# Fitting a helical minibinder to a HAD-IIIA hydrolase

The starting design is a 69-residue minibinder that lays its second and third helices against a HAD-IIIA family hydrolase from Oscillatoriales.

Target sequence: MTTQPPLLLLDKDGTLVKPKSRQRFVQNPWDQKPIVGVQKVVTQYKQDGWNIVICSNQGGVEAGHKTLQEAMQEMRFCLELFPEIEECYFCPDLQGKKCLRYWRNEDWQDNHILYSPTSNQTVELKLQGKFRKPGPGMLLLARDIHNASECLFVGDRPEDKAAAEAADIPFVWAKEFIAK

Starting binder: MTLKEWFEELIKDQSAEVQYEMRALYRWLIKEHKTSGLTDEEFSALARAILTETVPLLAEDDRERKAAQ

The predicted pose of the binder on its target:
Amino acid sequence: MTTQPPLLLLDKDGTLVKPKSRQRFVQNPWDQKPIVGVQKVVTQYKQDGWNIVICSNQGGVEAGHKTLQEAMQEMRFCLELFPEIEECYFCPDLQGKKCLRYWRNEDWQDNHILYSPTSNQTVELKLQGKFRKPGPGMLLLARDIHNASECLFVGDRPEDKAAAEAADIPFVWAKEFIAK
Amino acid sequence: MTLKEWFEELIKDQSAEVQYEMRALYRWLIKEHKTSGLTDEEFSALARAILTETVPLLAEDDRERKAAQ
């Protein structure tokens, strides 16, 4: 008898990390530091048997503030800060059309899949155009891939809560998560 | 001295929290180098610059966090 593990989904900016530079946005891929208190709670969830993933809007790529390669480097640095987190999902556009699923491996090569209407990857119609939060697409994709027994989404922005509601996934504010 | 030995010397007197964050940055830099296209010499110079610049930012943040406890 096998039960699939529960899935903890986490926003990145403002939930896991903040800029070292103290600017509003991450200025380069390594401009990230853990938010005080969050690592302890992430560790506890991993020890309790949860799978843990990131779901992040990265519309700065389409907006021209960073390249896709820089966004991937940024996500990889966040994964180095949080070894409990196996993979991330991010939407690089402003219309919710694309999602990159990105996982850790020894050398960070051949470790992503692009989900889009025009990619070789299958995208279910319910997810197309819905990857950018407040759309539920990244949350639903991650839940489906992990076949999760239960889910919890943690974020710090209204669009995070809206994405969780649209996905019918319980939501906790980042500040309440850190207080646990 | 090797880049690794230099790095360990760079952070040896920092708090456990700063060392943790700096080691994550070090691991990330080494992994990013694998696809960077830089020679080992070019990479070492860039890595040393990034690591040297980052230590005081993390040390100041750590002092502020501890003062607020």

Helix 2 crosses the target's W30 and a helical face bearing Q73, R76, F77, E80 and L81. Helix 3 runs beside the target's loop residues K20, R22 and K33. All structures and binding outcomes here are computed, not measured. Substitutions always refer to the binder, and each design builds on the best so far, the current lead.

## The aromatic contact at F77

The first design is W28->F/L57->I. Binder W28 spreads across target P29, W30, Q73, R76, F77 and E80 and hydrogen-bonds to the Q73 backbone, while L57 has no steady contact. The predicted effect on binding, judged against the start, is a large improvement, and this becomes the current lead. F28 keeps target W30, Q73, R76 and F77, I57 grazes target K20, and binder Y20 now meets target Q39. The smaller ring may seat more easily, though either substitution could be responsible.

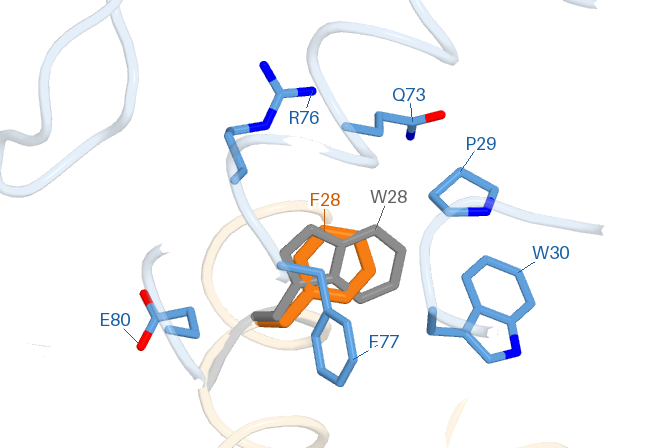
W28->F among target W30, Q73, R76 and F77, with the old side chain gray, the new one orange and target residues blue. In every panel, a dashed line is a polar contact in that particular model; the text follows the consensus of the predictions, so the two can differ.

## Contacts along helices 2 and 3

In E32->Y/D61->I, the outgoing E32 bonds with target Q73 and R76, and D61 forms salt bridges with target R22 and K33. Carrying this pair, the binder is predicted to be much weaker than the current lead. No reliable bound arrangement emerges, plausibly because neither replacement can pair with a positive charge.

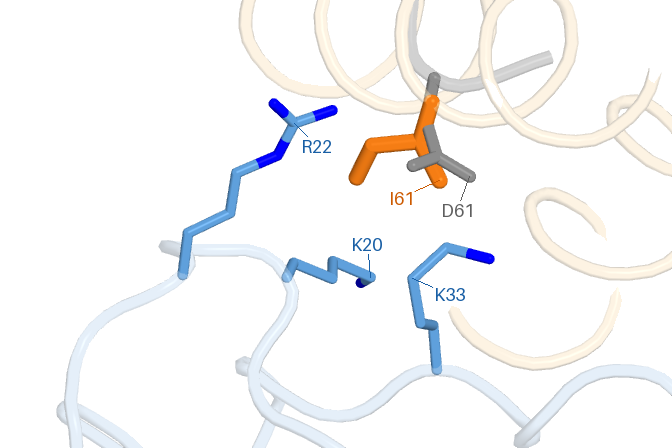
D61->I overlaid on the current lead's pose, near target K20, R22 and K33.

A24->N/L58->K replaces an alanine nestled against target E80 and L81 and a leucine resting on target K20. Relative to the current lead, it greatly weakens the modelled association. The binder's placement becomes uncertain. Asparagine may crowd a close fit, and lysine would bring like charges together.

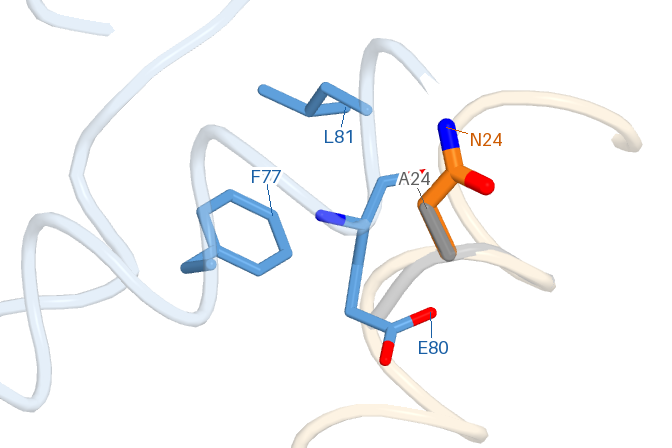
A24->N overlaid on the current lead's pose, beside target F77, E80 and L81.

A24->L/R27->H changes the same alanine along with R27, which bonds to both the side chain and backbone of target E80. The expected effect on binding is a large reduction, again without a dependable pose. Leucine could be too bulky here, while histidine lacks arginine's reach and reliable charge.

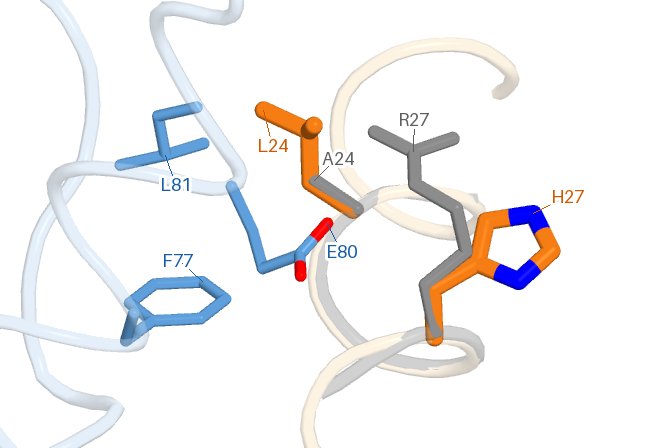
A24->L/R27->H overlaid on the current lead's pose, facing target F77, E80 and L81.

L58->I alters only the leucine lying against target K20. With it, the binder is predicted to hold far more weakly than the current lead, and its position is unresolved. The two side chains are the same size, so shape probably matters: isoleucine branches nearer the backbone and is less comfortable in a helix.

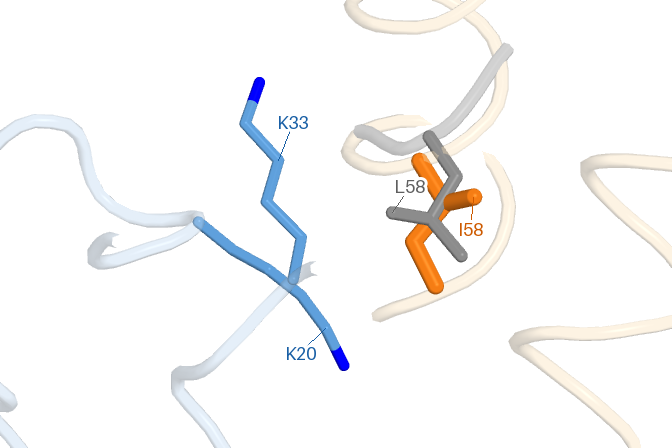
L58->I beside target K20 and K33.

E21->Y/D61->Y replaces acids that both pair with target K33, with E21 also touching target P34 and D61 pairing with target R22. Against the current lead, the computed association weakens sharply. No trustworthy complex forms, perhaps because bulky neutral rings leave these basic residues without their partners.

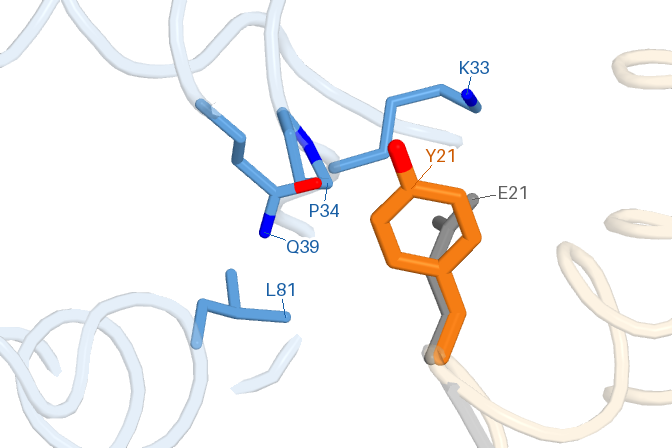
E21->Y overlaid on the current lead's pose, near target K33, P34, Q39 and L81.

## Away from the contact surface

K4->E/L51->F changes positions in helices 1 and 3 that make no steady contact with the target. The predicted effect on binding is a clear improvement, and both substitutions join the current lead. Neither new residue engages the target steadily, so the contacts do not explain the gain. An effect on the binder's own fold or overall charge is possible.

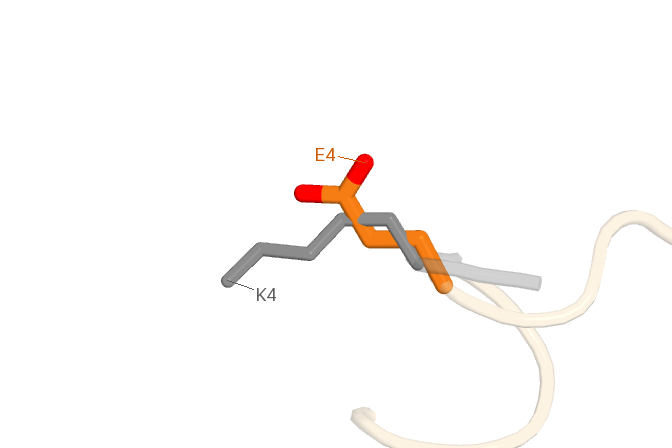
K4->E, with no target residue close enough to be drawn.

## Around the target's K20

In T35->I/L58->Y, the threonine has no steady partner and the leucine lies on target K20. Carrying these substitutions, the binder is expected to be much weaker than the current lead. I35 reaches target Q109, and Y58 keeps K20 while hydrogen-bonding to the target's W30 backbone, but binder T54 loses K20. The large ring may displace its neighbour, so new contacts need not mean a better fit.

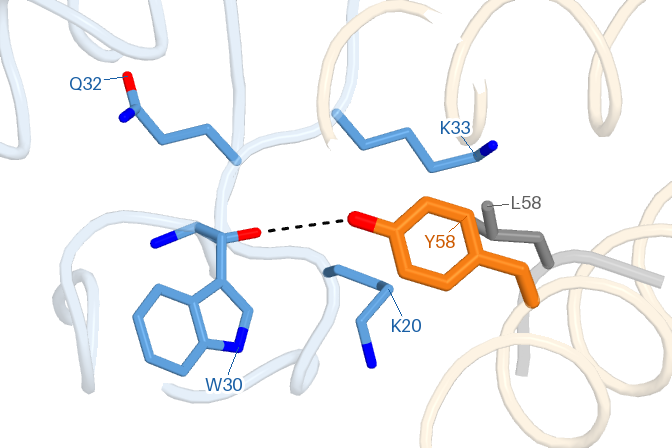
L58->Y among target K20, W30, Q32 and K33.

T54->D replaces a threonine that leans on target K20. Relative to the current lead, it clearly strengthens the predicted association and is carried forward. D54 retains the contact and adds a salt bridge to that lysine, while binder T35 now touches target Q109. The likely reason is that a similarly sized side chain supplies a complementary charge where the surfaces already meet.

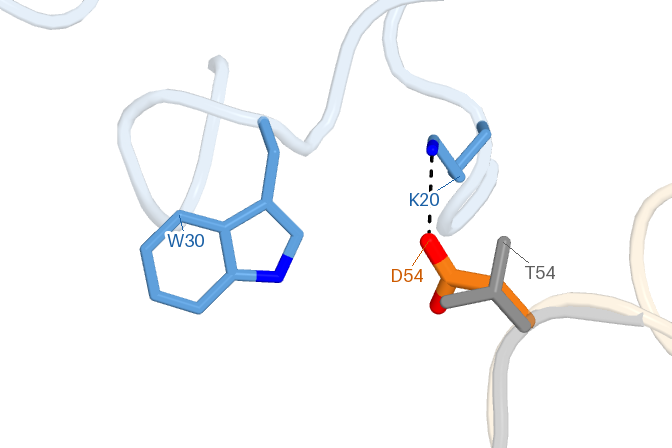
T54->D near target K20 and W30.

## The centre and rim of the interface

F28->R/D61->E replaces the ring against target Q73, R76 and F77, and the aspartate beside target R22 and K33. The modelled effect on binding is a large reduction, with no well-defined pose. Arginine would put a positive charge near R76, and glutamate keeps the acid but changes its reach. Either could contribute.

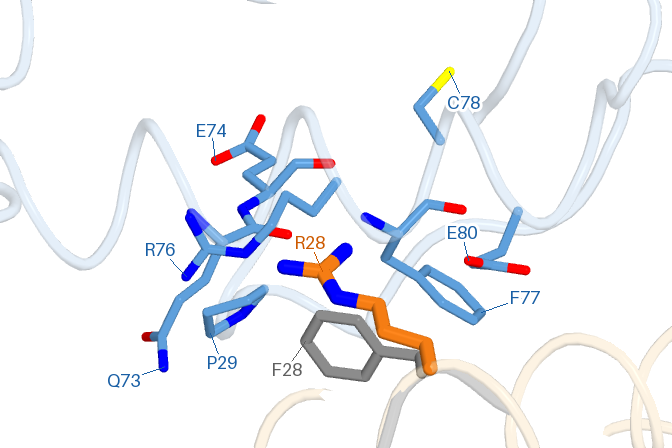
F28->R overlaid on the current lead's pose, near target Q73, R76, F77 and E80.

T35->Q/I57->W enlarges residues that touch target Q109 and K20, respectively. So altered, the binder is predicted to be far weaker than the current lead. Q35 only brushes target D107 and W108, while W57 covers target K20 and S21. Losing Q109 or crowding the K20 loop may matter, but the contacts give no clear explanation.

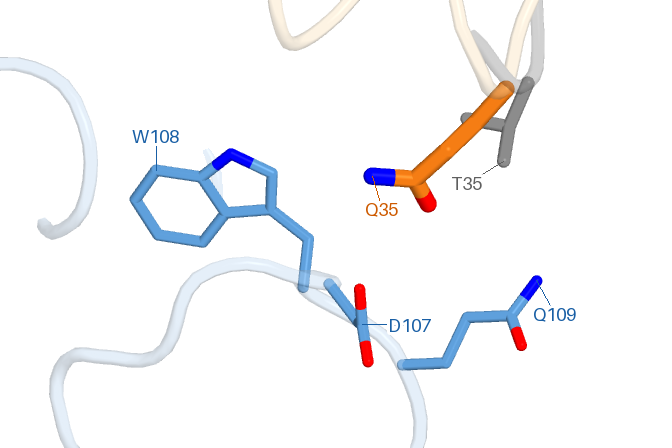
T35->Q near target D107, W108 and Q109.

E32->L removes the glutamate that hydrogen-bonds to target Q73 and forms a salt bridge with target R76. Compared with the current lead, it greatly weakens the computed association, and the binder has no settled placement. Leucine can make neither bond. This lone substitution suggests that the site needs a polar partner, consistent with the earlier design containing tyrosine in place of the acid.

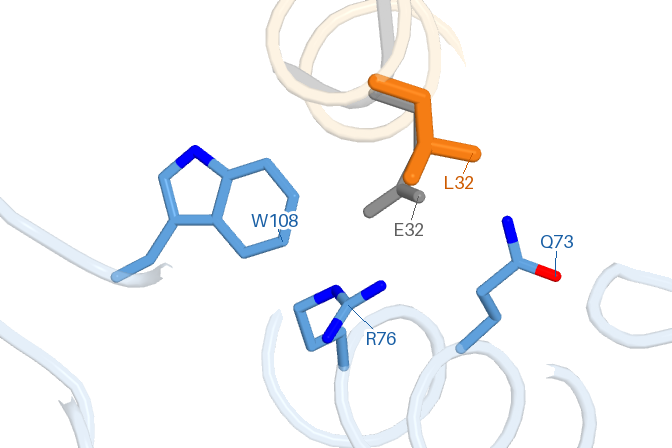
E32->L overlaid on the current lead's pose, beside target Q73, R76 and W108.

In Y20->F/E64->Y, binder Y20 starts with a hydrogen bond to the target's L81 backbone, and E64 with a salt bridge to target R22. The expected effect on binding is a large reduction. F20 sits against target Q39 and L81 without the hydrogen bond, Y64 just skims R22, and binder T35 loses target Q109. Nonpolar contact seems a poor exchange for these polar links, though their shares cannot be separated.

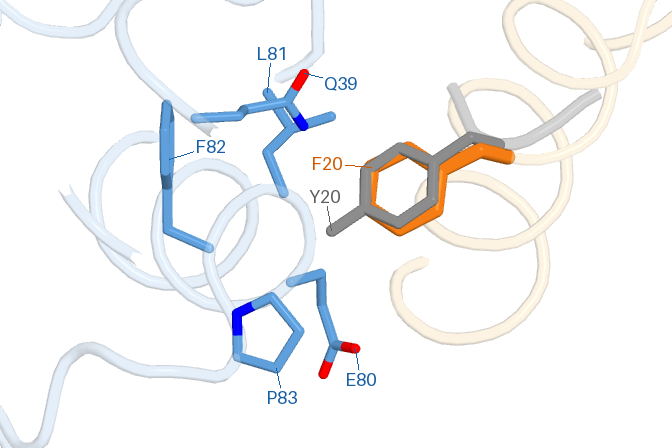
Y20->F among target Q39, E80, L81, F82 and P83.

## The target's W30 and neighbouring loop residues

E21->K/R65->M replaces the acid against target K33 and P34 and the arginine lying on target V36. Carrying both substitutions, the binder is predicted to be much weaker than the current lead. Its docking is uncertain. Reversing the charge at position 21 probably turns attraction to K33 into repulsion, while methionine's part is unknown.

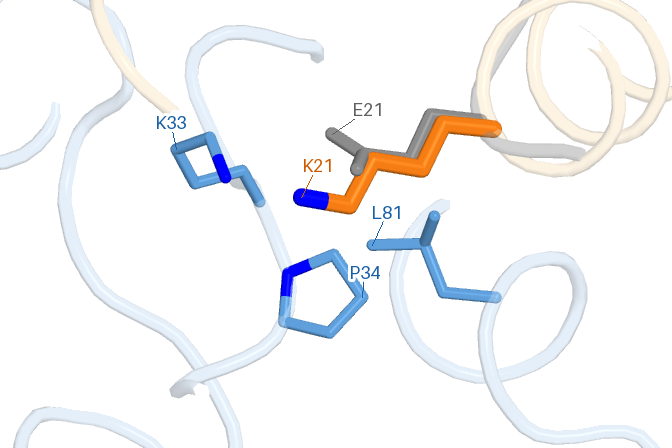
E21->K overlaid on the current lead's pose, near target K33, P34 and L81.

L25->Y/L58->A changes one leucine against target W30 and F77 and another against target K20 and K33. Relative to the current lead, it sharply weakens the modelled association. Y25 keeps both aromatic partners, and binder K34 gains a hydrogen bond to the target's E106 backbone, but A58 makes no steady contact. Binder E21, I50 and D54 also stop resting against target P34, W30 and K20, respectively. Added bulk at one site and a gap at the other may unsettle the fit.

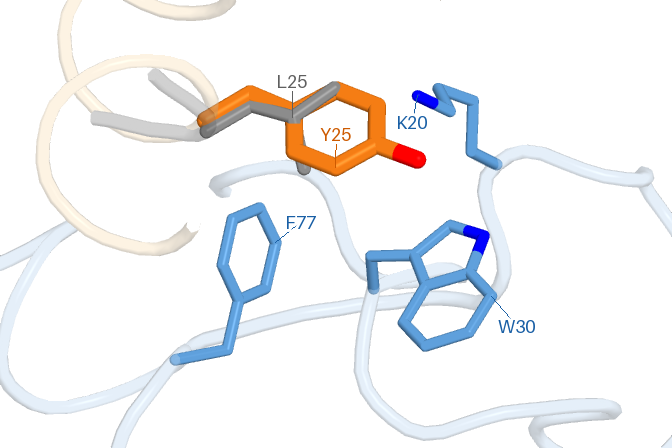
L25->Y among target K20, W30 and F77.

K34->L/I50->Y replaces a lysine with no steady contact and an isoleucine that touches target W30. The predicted effect on binding is a large reduction, and no credible pose is found. Tyrosine may be too large beside W30, although an indirect effect of L34 cannot be excluded.

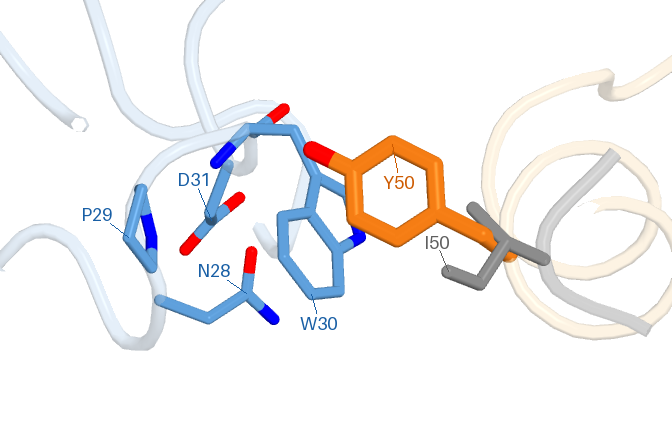
I50->Y overlaid on the current lead's pose, near target N28, P29, W30 and D31.

D61->Q/E64->D alters acids that both pair with target R22, with D61 also lying against target K33. With this pair, the binder is expected to be far weaker than the current lead, and its orientation is unclear. One charge disappears and the other moves to a shorter side chain, which could undermine both salt bridges.

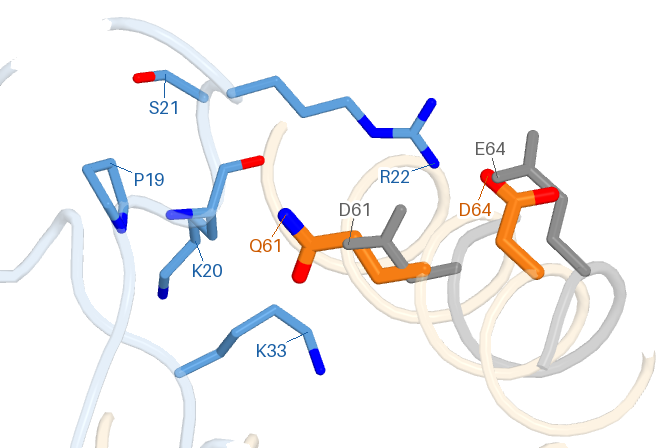
D61->Q/E64->D overlaid on the current lead's pose, near target K20, R22 and K33.

F28->W/I50->M restores tryptophan where phenylalanine meets target Q73, R76 and F77, and replaces the isoleucine on target W30. Against the current lead, it greatly weakens the computed association. W28 regains its broad footprint and its hydrogen bond to the Q73 backbone, and M50 still touches W30. However, the pose shifts and binder D54 no longer rests against target K20. The larger ring may push the binder out of register, which fits the first design, but methionine could share the responsibility.

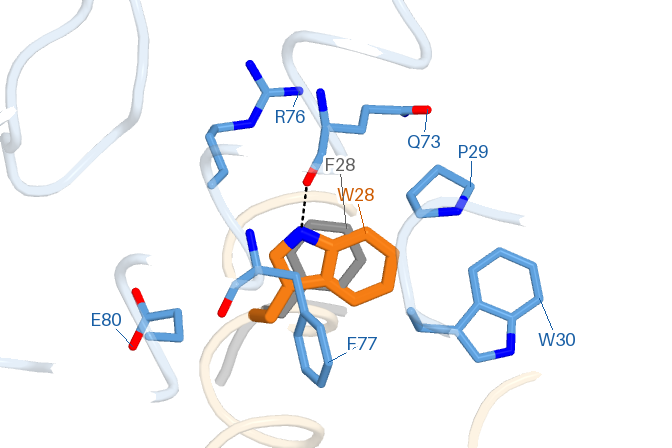
F28->W among target P29, W30, Q73, R76, F77 and E80.

## What this target wants from a binder

The best design overall carries K4->E/W28->F/L51->F/T54->D/L57->I. It has a confidently modelled interface and is predicted to bind far better than the start.

Final binder: MTLEEWFEELIKDQSAEVQYEMRALYRFLIKEHKTSGLTDEEFSALARAIFTEDVPILAEDDRERKAAQ

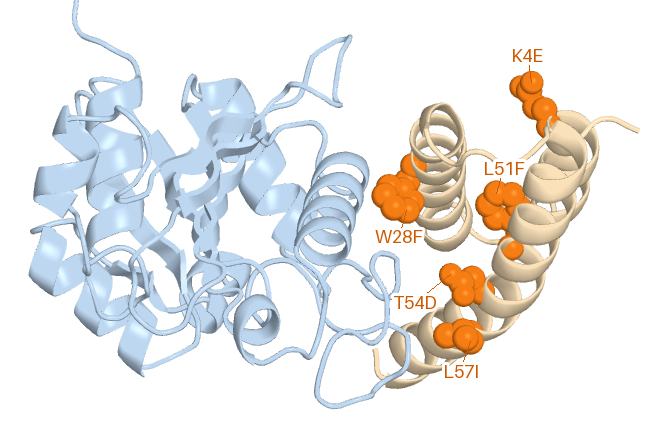
The final complex, with the target pale blue, the binder pale orange and side chains that differ from the start as orange spheres.

The predictions favor a closely fitted nonpolar centre. Binder A24 stays small against target E80 and L81, while L25, F28 and I50 cover the W30 and F77 patch. Binder L58, beside target K20 and K33, appears sensitive even to a change in branching.

Around that centre, they favor matched charges: binder D54 with target K20, E32 with R76, E21 with K33, and D61 and E64 with R22. Binder R27 and K31 answer the target's E80, and Y20 offers its hydroxyl to the target's L81 backbone.

The evidence is most direct for E32, D54 and L58, each tested alone, while the other preferences rest on paired substitutions or modelled contacts. On these predictions, avoid removing or reversing the interface acids, enlarging snug side chains, and accepting a new contact that costs an established one.